# Engineering an antibody Fv against a Bacteroidales HPt domain-containing protein

Target sequence: MIDRTTFTSMYENFDKEVIDEIIEIFIREYPTRIKELEKDIQAHDFDSLAKHAHSIKGVIANFYDEDARQIAFQLEKKGKSLDSSGLDEDLLLLKKACEHLMAELNEIRKNYR

Starting Fv: VH: QVQLVQSGAEVKKPGSSVKVSCKASGGDLNNFSTSWVRQAPGQGLEWMGWILIYIDKTNYAQKFQGRVIITADESSNTAYMELNSLKSEDTAVYYCAKLEPVEVKDGDKTKKEGTFIWGQGTMVTVSS VL: DIVLTQTPLSLPVSLGDQASISCRSSQSLVNSDGNTYLHWYLQKPGQSPKLLIYKVSIRLSGVPDRFSGSGSGTDFTLKISRVEAEDLGVYFCSQTNKNGPLTFGAGTKLELK

The two are predicted to dock like this:
Amino acid sequence: MIDRTTFTSMYENFDKEVIDEIIEIFIREYPTRIKELEKDIQAHDFDSLAKHAHSIKGVIANFYDEDARQIAFQLEKKGKSLDSSGLDEDLLLLKKACEHLMAELNEIRKNYR
Amino acid sequence: QVQLVQSGAEVKKPGSSVKVSCKASGGDLNNFSTSWVRQAPGQGLEWMGWILIYIDKTNYAQKFQGRVIITADESSNTAYMELNSLKSEDTAVYYCAKLEPVEVKDGDKTKKEGTFIWGQGTMVTVSS
Amino acid sequence: DIVLTQTPLSLPVSLGDQASISCRSSQSLVNSDGNTYLHWYLQKPGQSPKLLIYKVSIRLSGVPDRFSGSGSGTDFTLKISRVEAEDLGVYFCSQTNKNGPLTFGAGTKLELK
């Protein structure tokens, strides 16, 4: 869930078009990012898992959804520690959290079009 | 806590270029904007531009358009400001400043407000 | 473009004096959200600017009670009730603008008589 107060305070300094672009890029890139994480987990490619999880964690942080960010952080930590336990479950939680995040972002972006 | 550490002082000749670095620790430069601000000796602060690393978007102050290039390397968590065609008037301390949420207290409640965290500054001297 | 005009540019004081610094904006700084994004910084020699007052009147953690900010619209004041040696330096008002310019006043040097 987005911290709407913090989101508004941080983005008050930008034109509506810039904010809309930030949201649009996340939504557009999301399917590719998830597919990369799935591939990394299936291949047991922990280096790629850590890098890709770090990247999506950083992107999510722009929206102040701490729950989604923490799930991405767990994937990053497991990639760095070579921990294969629970990766499929963590990815499922991340997908669910990001789908909710994208629904919130689509609502919010109406204020910036 | 986010901290910004800038590259060391530089002495440059007129007509050359300088590239100042700004490395973040305790935070991620890919989040929100990073600005560059300069201060000539005995003068006020002057905004040069910002970068939003996530969308690879820059915005430059009109005074510096065409001479300044702001970039970043996400993998090293480092932003850069390059100023070209240096003149003696470009002698200044150059600061990076990152927009960060900071907790403030309003009575018994806490809330987050966007404020700037500043690097230590980089002195650039342009002389013959 | 917003211009911030500070007065005085130099303010000689004795320790224990009250000090008052003015910042005037060329345009109203009241944002559509009802907030006024006018800030006060102190810069000591050889140091980067340090934020003291956020949004006209909110003191940051660690800023002594002797600092107070006030004002509305286009006219703003920073007051120091009893100047101490650690308060000497240059004070800047600043405003946050959409899509980027941090706008600064020219500064007020608070110095000993």

The site on this Bacteroidales protein comprised helical residues, including Met10, Ile22 and Asn62, and loop residues Glu12 to Asp15 and Tyr64. Binder residues are marked HC (heavy chain) or LC (light chain), and all others belong to the target. Numbering runs sequentially along each chain.

All structures were predicted, and each effect came from comparing computed interfaces rather than from measurement. Every variant was built from the best design so far, called the parent sequence.

## HC Leu52Tyr

HC Leu52Tyr was predicted to be affinity-neutral and was not kept. In CDR-H2, leucine had rested against target Phe14, whereas tyrosine reached Ile22 and hydrogen-bonded to Asn62. Neighbouring contacts were also rearranged, so gains may have offset losses.

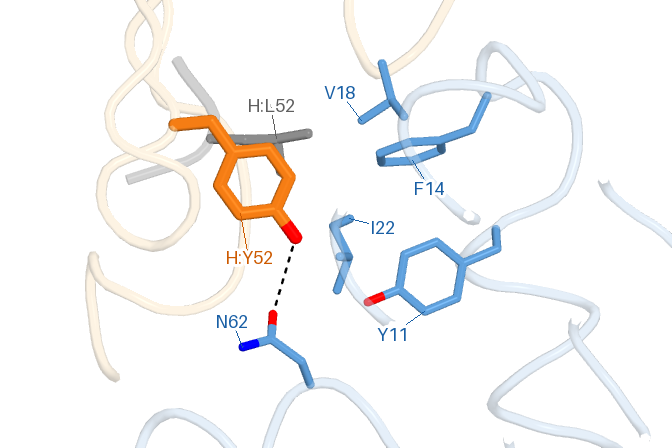
HC Leu52Tyr near target Phe14, Ile22 and Asn62, with the old side chain gray, the new one orange and target residues blue. Throughout, dashed lines are the polar contacts of just the one model drawn; the text goes by what most predictions agree on, which may be fewer bonds.

## HC Asp28Glu and LC Tyr37Ser

These changes did essentially nothing to predicted binding and were dropped. Either acid at HC 28 only grazed the target around His54 and Gly58. In CDR-L1, serine gave up the tyrosine's packing against Glu12, suggesting that this contact was dispensable.

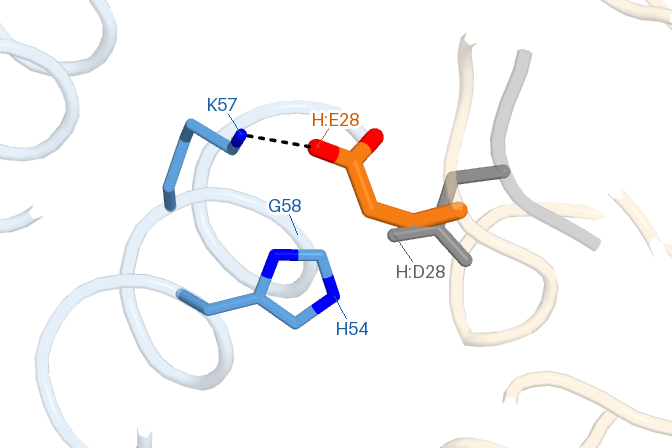
HC Asp28Glu beside target His54, Lys57 and Gly58.

## LC Asn31His

Modelled binding by the LC Asn31His variant resembled that of the parent sequence, which was retained. Neither side chain at this CDR-L1 position made lasting contact with the target.

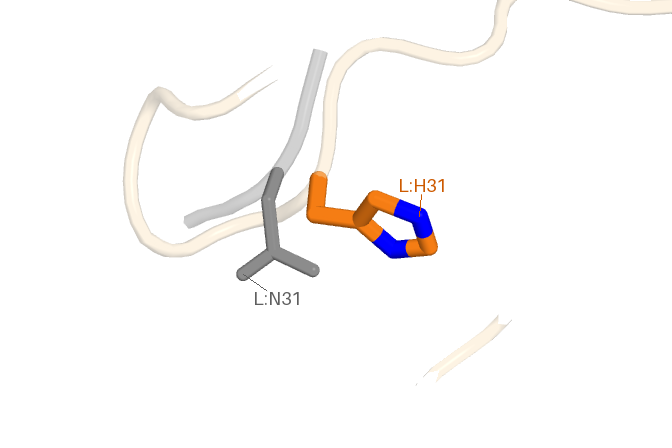
LC Asn31His, with the old binder overlaid on the new pose and no target residue close enough to draw.

## HC Phe32Asn and LC Tyr37Thr

This pair enhanced predicted binding, and the variant became the parent sequence. In CDR-H1, phenylalanine had lain against target Met10, Tyr11, Asn62 and Tyr64. Asparagine kept the Met10 contact and the backbone hydrogen bond to Asn62, and added a hydrogen bond to Tyr64. LC Thr37 only brushed Glu12 and Asn13. A small amide may suit the partly polar surroundings of HC 32, although neither change was tested alone.

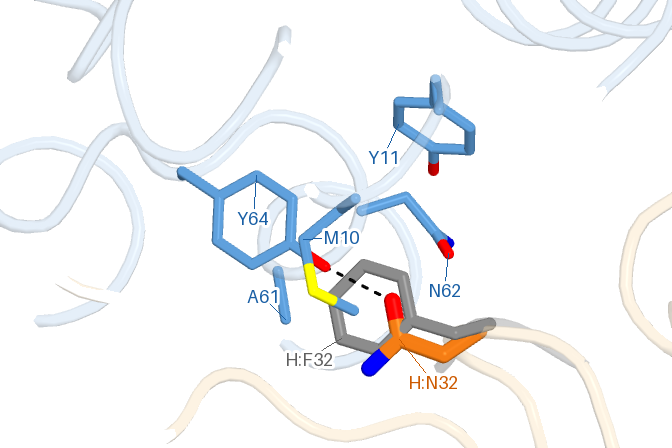
HC Phe32Asn among target Met10, Tyr11, Asn62 and Tyr64.

## HC Glu100Pro, HC Pro101Gly and LC Asn97Ser

This combination was predicted to be strongly affinity-reducing and was discarded. In CDR-H3, Pro101 had packed against target Met10, which glycine scarcely reached, and HC 100 lost its slight contact. HC Leu99 also left Met10, while HC Glu113 and Gly114 lost their hydrogen bonds to Ser9. LC 97 remained marginal. Moving a rigid proline and introducing a flexible glycine probably reshaped the loop, though the changes were not separated.

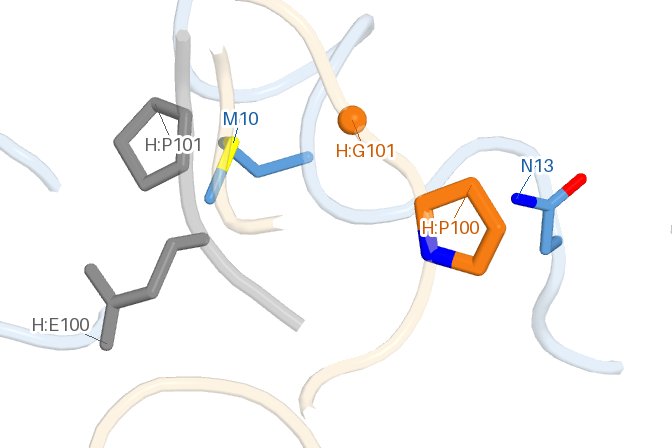
HC Glu100Pro and Pro101Gly with target Met10 and Asn13, the old binder overlaid on the new pose.

## HC Ser33Phe

HC Ser33Phe reduced predicted binding and was not kept. Both serine and phenylalanine contacted target Phe14, but with the larger residue in CDR-H1, HC Leu52 lost its own contact there. The ring may have crowded an already occupied space.

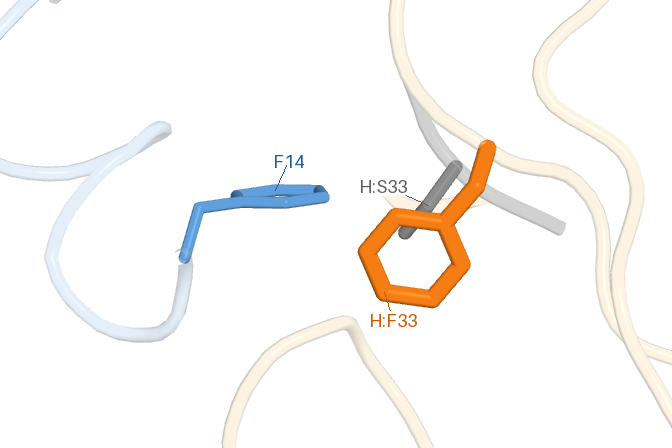
HC Ser33Phe beside target Phe14.

## HC Asn31Val

Computed binding by the HC Asn31Val variant surpassed that of the parent sequence, and the change was carried forward. Both residues packed against target Ala61 and Asn62, so the contacts alone did not explain the gain. Valine may be easier to bury there, having no polar amide to strip of water.

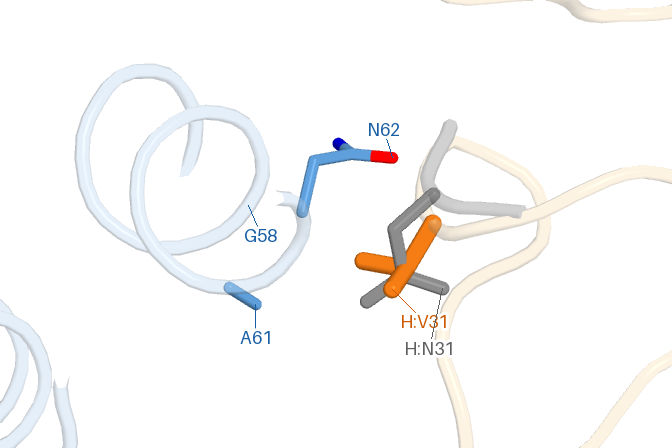
HC Asn31Val near target Gly58, Ala61 and Asn62.

## HC Tyr54Phe and HC Leu99Thr

These changes had no net effect on predicted binding and were set aside. Without the hydroxyl, HC 54 lost its hydrogen bond to the target Phe26 backbone. The ring stayed against Ile22 and Val59 but exchanged Ile25 for Asn62. At HC 99, threonine surrendered leucine's packing on Met10 and Phe14. The lost contacts were apparently not essential.

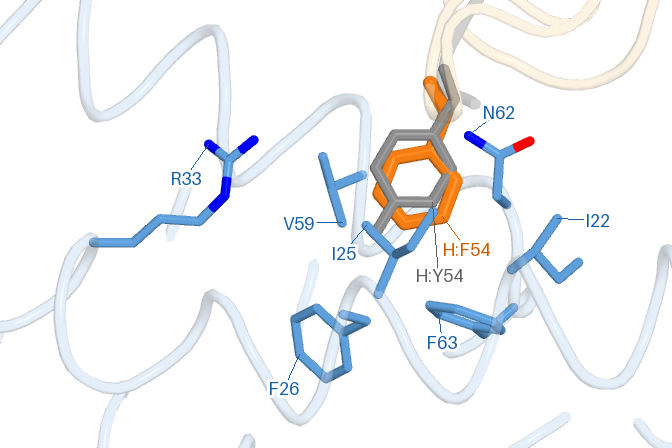
HC Tyr54Phe among target Ile22, Ile25, Phe26, Val59 and Asn62.

## HC Asn30Leu and LC Thr37Phe

The pair was modelled as affinity-neutral, leaving the parent sequence unchanged. HC Leu30 added packing against target Gly58 and preserved the hydrogen bond to Asn62, which used the binder's backbone. LC Phe37 lay against Glu12 and Asn13, where threonine had hardly reached. More contact did not bring a better prediction.

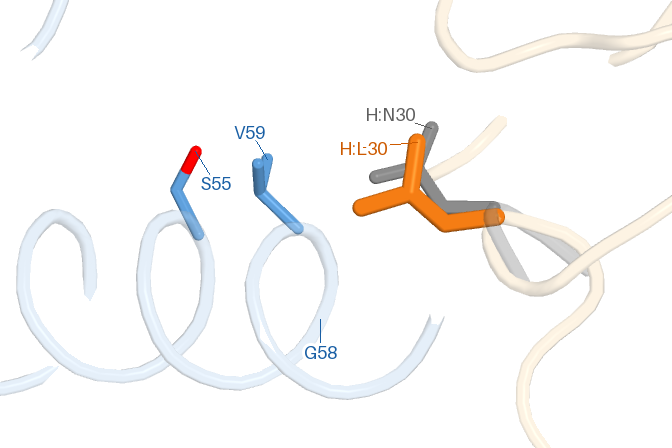
HC Asn30Leu near target Ser55, Gly58 and Val59.

## LC Asn35Lys, LC Thr37Phe and LC Gly100Ala

Together these changes improved predicted binding, and all were carried forward. In CDR-L1, Lys35 replaced a hydrogen bond to target Glu12 with a salt bridge, and Phe37 packed against the same glutamate. In CDR-L3, Ala100 lost glycine's backbone hydrogen bond to Asn13. Elsewhere, HC Val31 gained contact with Tyr64, and HC Asn32 engaged Tyr11 and the Met10 backbone. Charge pairing was a plausible cause, since LC Phe37 had brought no gain in the preceding pair, but the lysine was not tested alone.

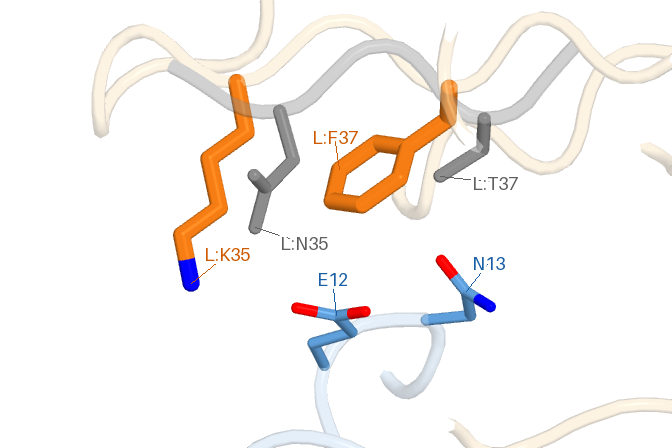
LC Asn35Lys and Thr37Phe beside target Glu12 and Asn13.

## HC Leu29Ile

Predicted binding by the HC Leu29Ile variant trailed that of the parent sequence, so leucine stayed. Neither isomer made lasting contact with the target, yet HC Val31 lost Tyr64 and HC Asn32 lost Tyr11. Branching nearer the backbone may have disturbed the support beneath CDR-H1.

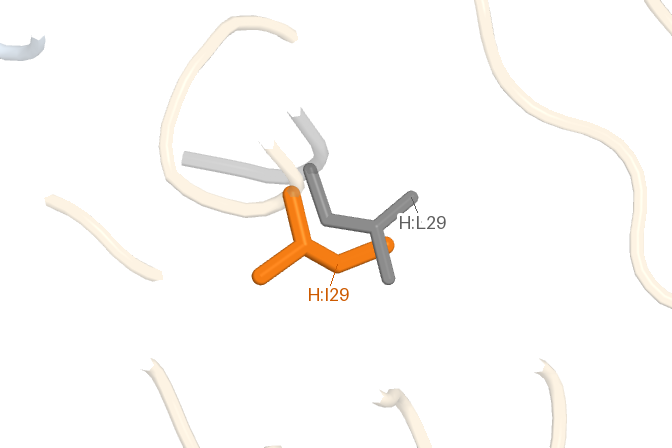
HC Leu29Ile, with no target residue close enough to draw.

## LC Ile58Leu and LC Asn99Gly

These changes had no net effect on modelled binding and were dropped. LC 58, in CDR-L2, stayed clear of the target, while both asparagine and glycine at LC 99 only skimmed Asp15.

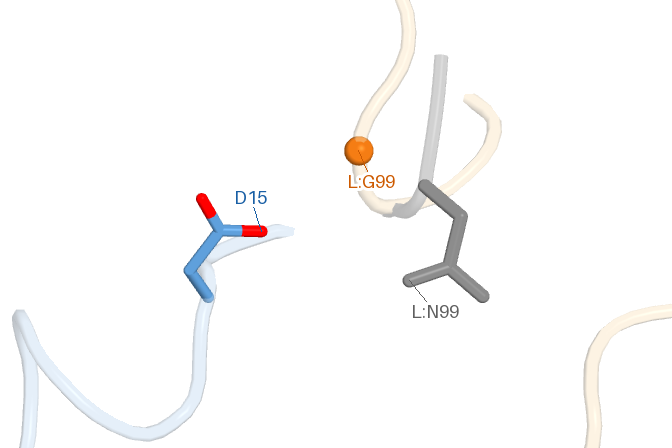
LC Asn99Gly near target Asp15.

## LC Ile58Leu

Alone, LC Ile58Leu was predicted to be affinity-neutral and was not retained. Again neither residue engaged the target. This suggested that LC Asn99Gly had also mattered little in the preceding pair.

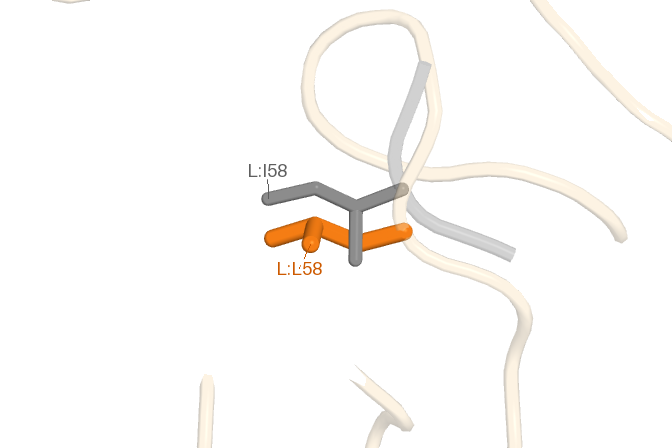
LC Ile58Leu, with no target residue close enough to draw.

## HC Leu29Ile, LC Asn97Asp and LC Asn99Gly

This variant reduced predicted binding and was discarded. In CDR-L3, Asp97 came into slight contact with target Asn13, and Gly99 formed a backbone hydrogen bond with it. However, HC Val31 and Asn32 again lost Tyr64 and Tyr11, along with the hydrogen bond to Met10. HC Leu29Ile, which had lowered the prediction alone, was the likeliest cause.

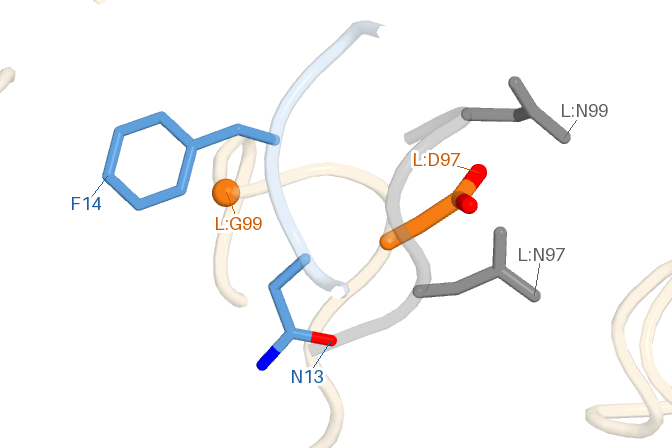
LC Asn97Asp and Asn99Gly near target Asn13 and Phe14, the old binder overlaid on the new pose.

## The resulting design

The best design carried HC Asn31Val and Phe32Asn with LC Asn35Lys, Tyr37Phe and Gly100Ala. Its interface was modelled with confidence, and its predicted binding far exceeded that of the starting Fv.

Final Fv: VH: QVQLVQSGAEVKKPGSSVKVSCKASGGDLNVNSTSWVRQAPGQGLEWMGWILIYIDKTNYAQKFQGRVIITADESSNTAYMELNSLKSEDTAVYYCAKLEPVEVKDGDKTKKEGTFIWGQGTMVTVSS VL: DIVLTQTPLSLPVSLGDQASISCRSSQSLVNSDGKTFLHWYLQKPGQSPKLLIYKVSIRLSGVPDRFSGSGSGTDFTLKISRVEAEDLGVYFCSQTNKNAPLTFGAGTKLELK

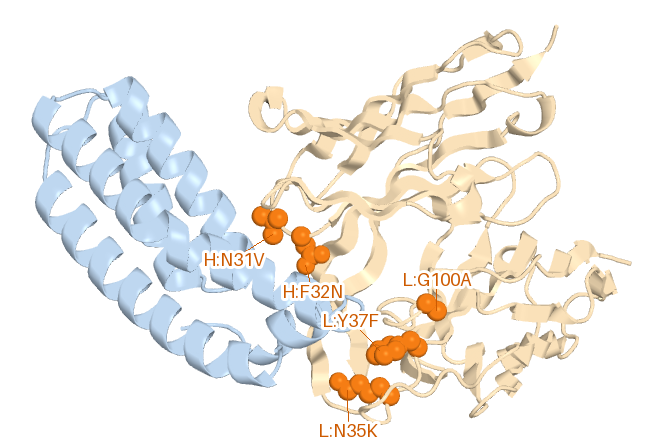
The final complex, with the target pale blue, the binder pale orange and side chains differing from the start as orange spheres.

## What the predictions favored

Around target Met10, Tyr11, Ala61, Asn62 and Tyr64, the predictions favored a compact CDR-H1, with nonpolar valine at HC 31 and hydrogen-bonding asparagine at HC 32. Target Phe14 was suited by a small serine at HC 33, flanked by HC Trp50 and Leu52. An aromatic ring at HC 54 and isoleucine at HC 55 covered the hydrophobic patch around Ile22 and Ile25.

Positive side chains complemented the target's acids: LC Lys35 and Lys55 paired with Glu12, and HC Lys57 with Glu21. CDR-H3 held Met10 through Pro101, and Ser9 through Glu113 and Gly114.

The predictions argued against a bulky ring at HC 33, isoleucine in place of leucine at HC 29, and the combination of changes that moved the CDR-H3 proline. Loop shape appeared to matter even where the changed residue did not contact the target.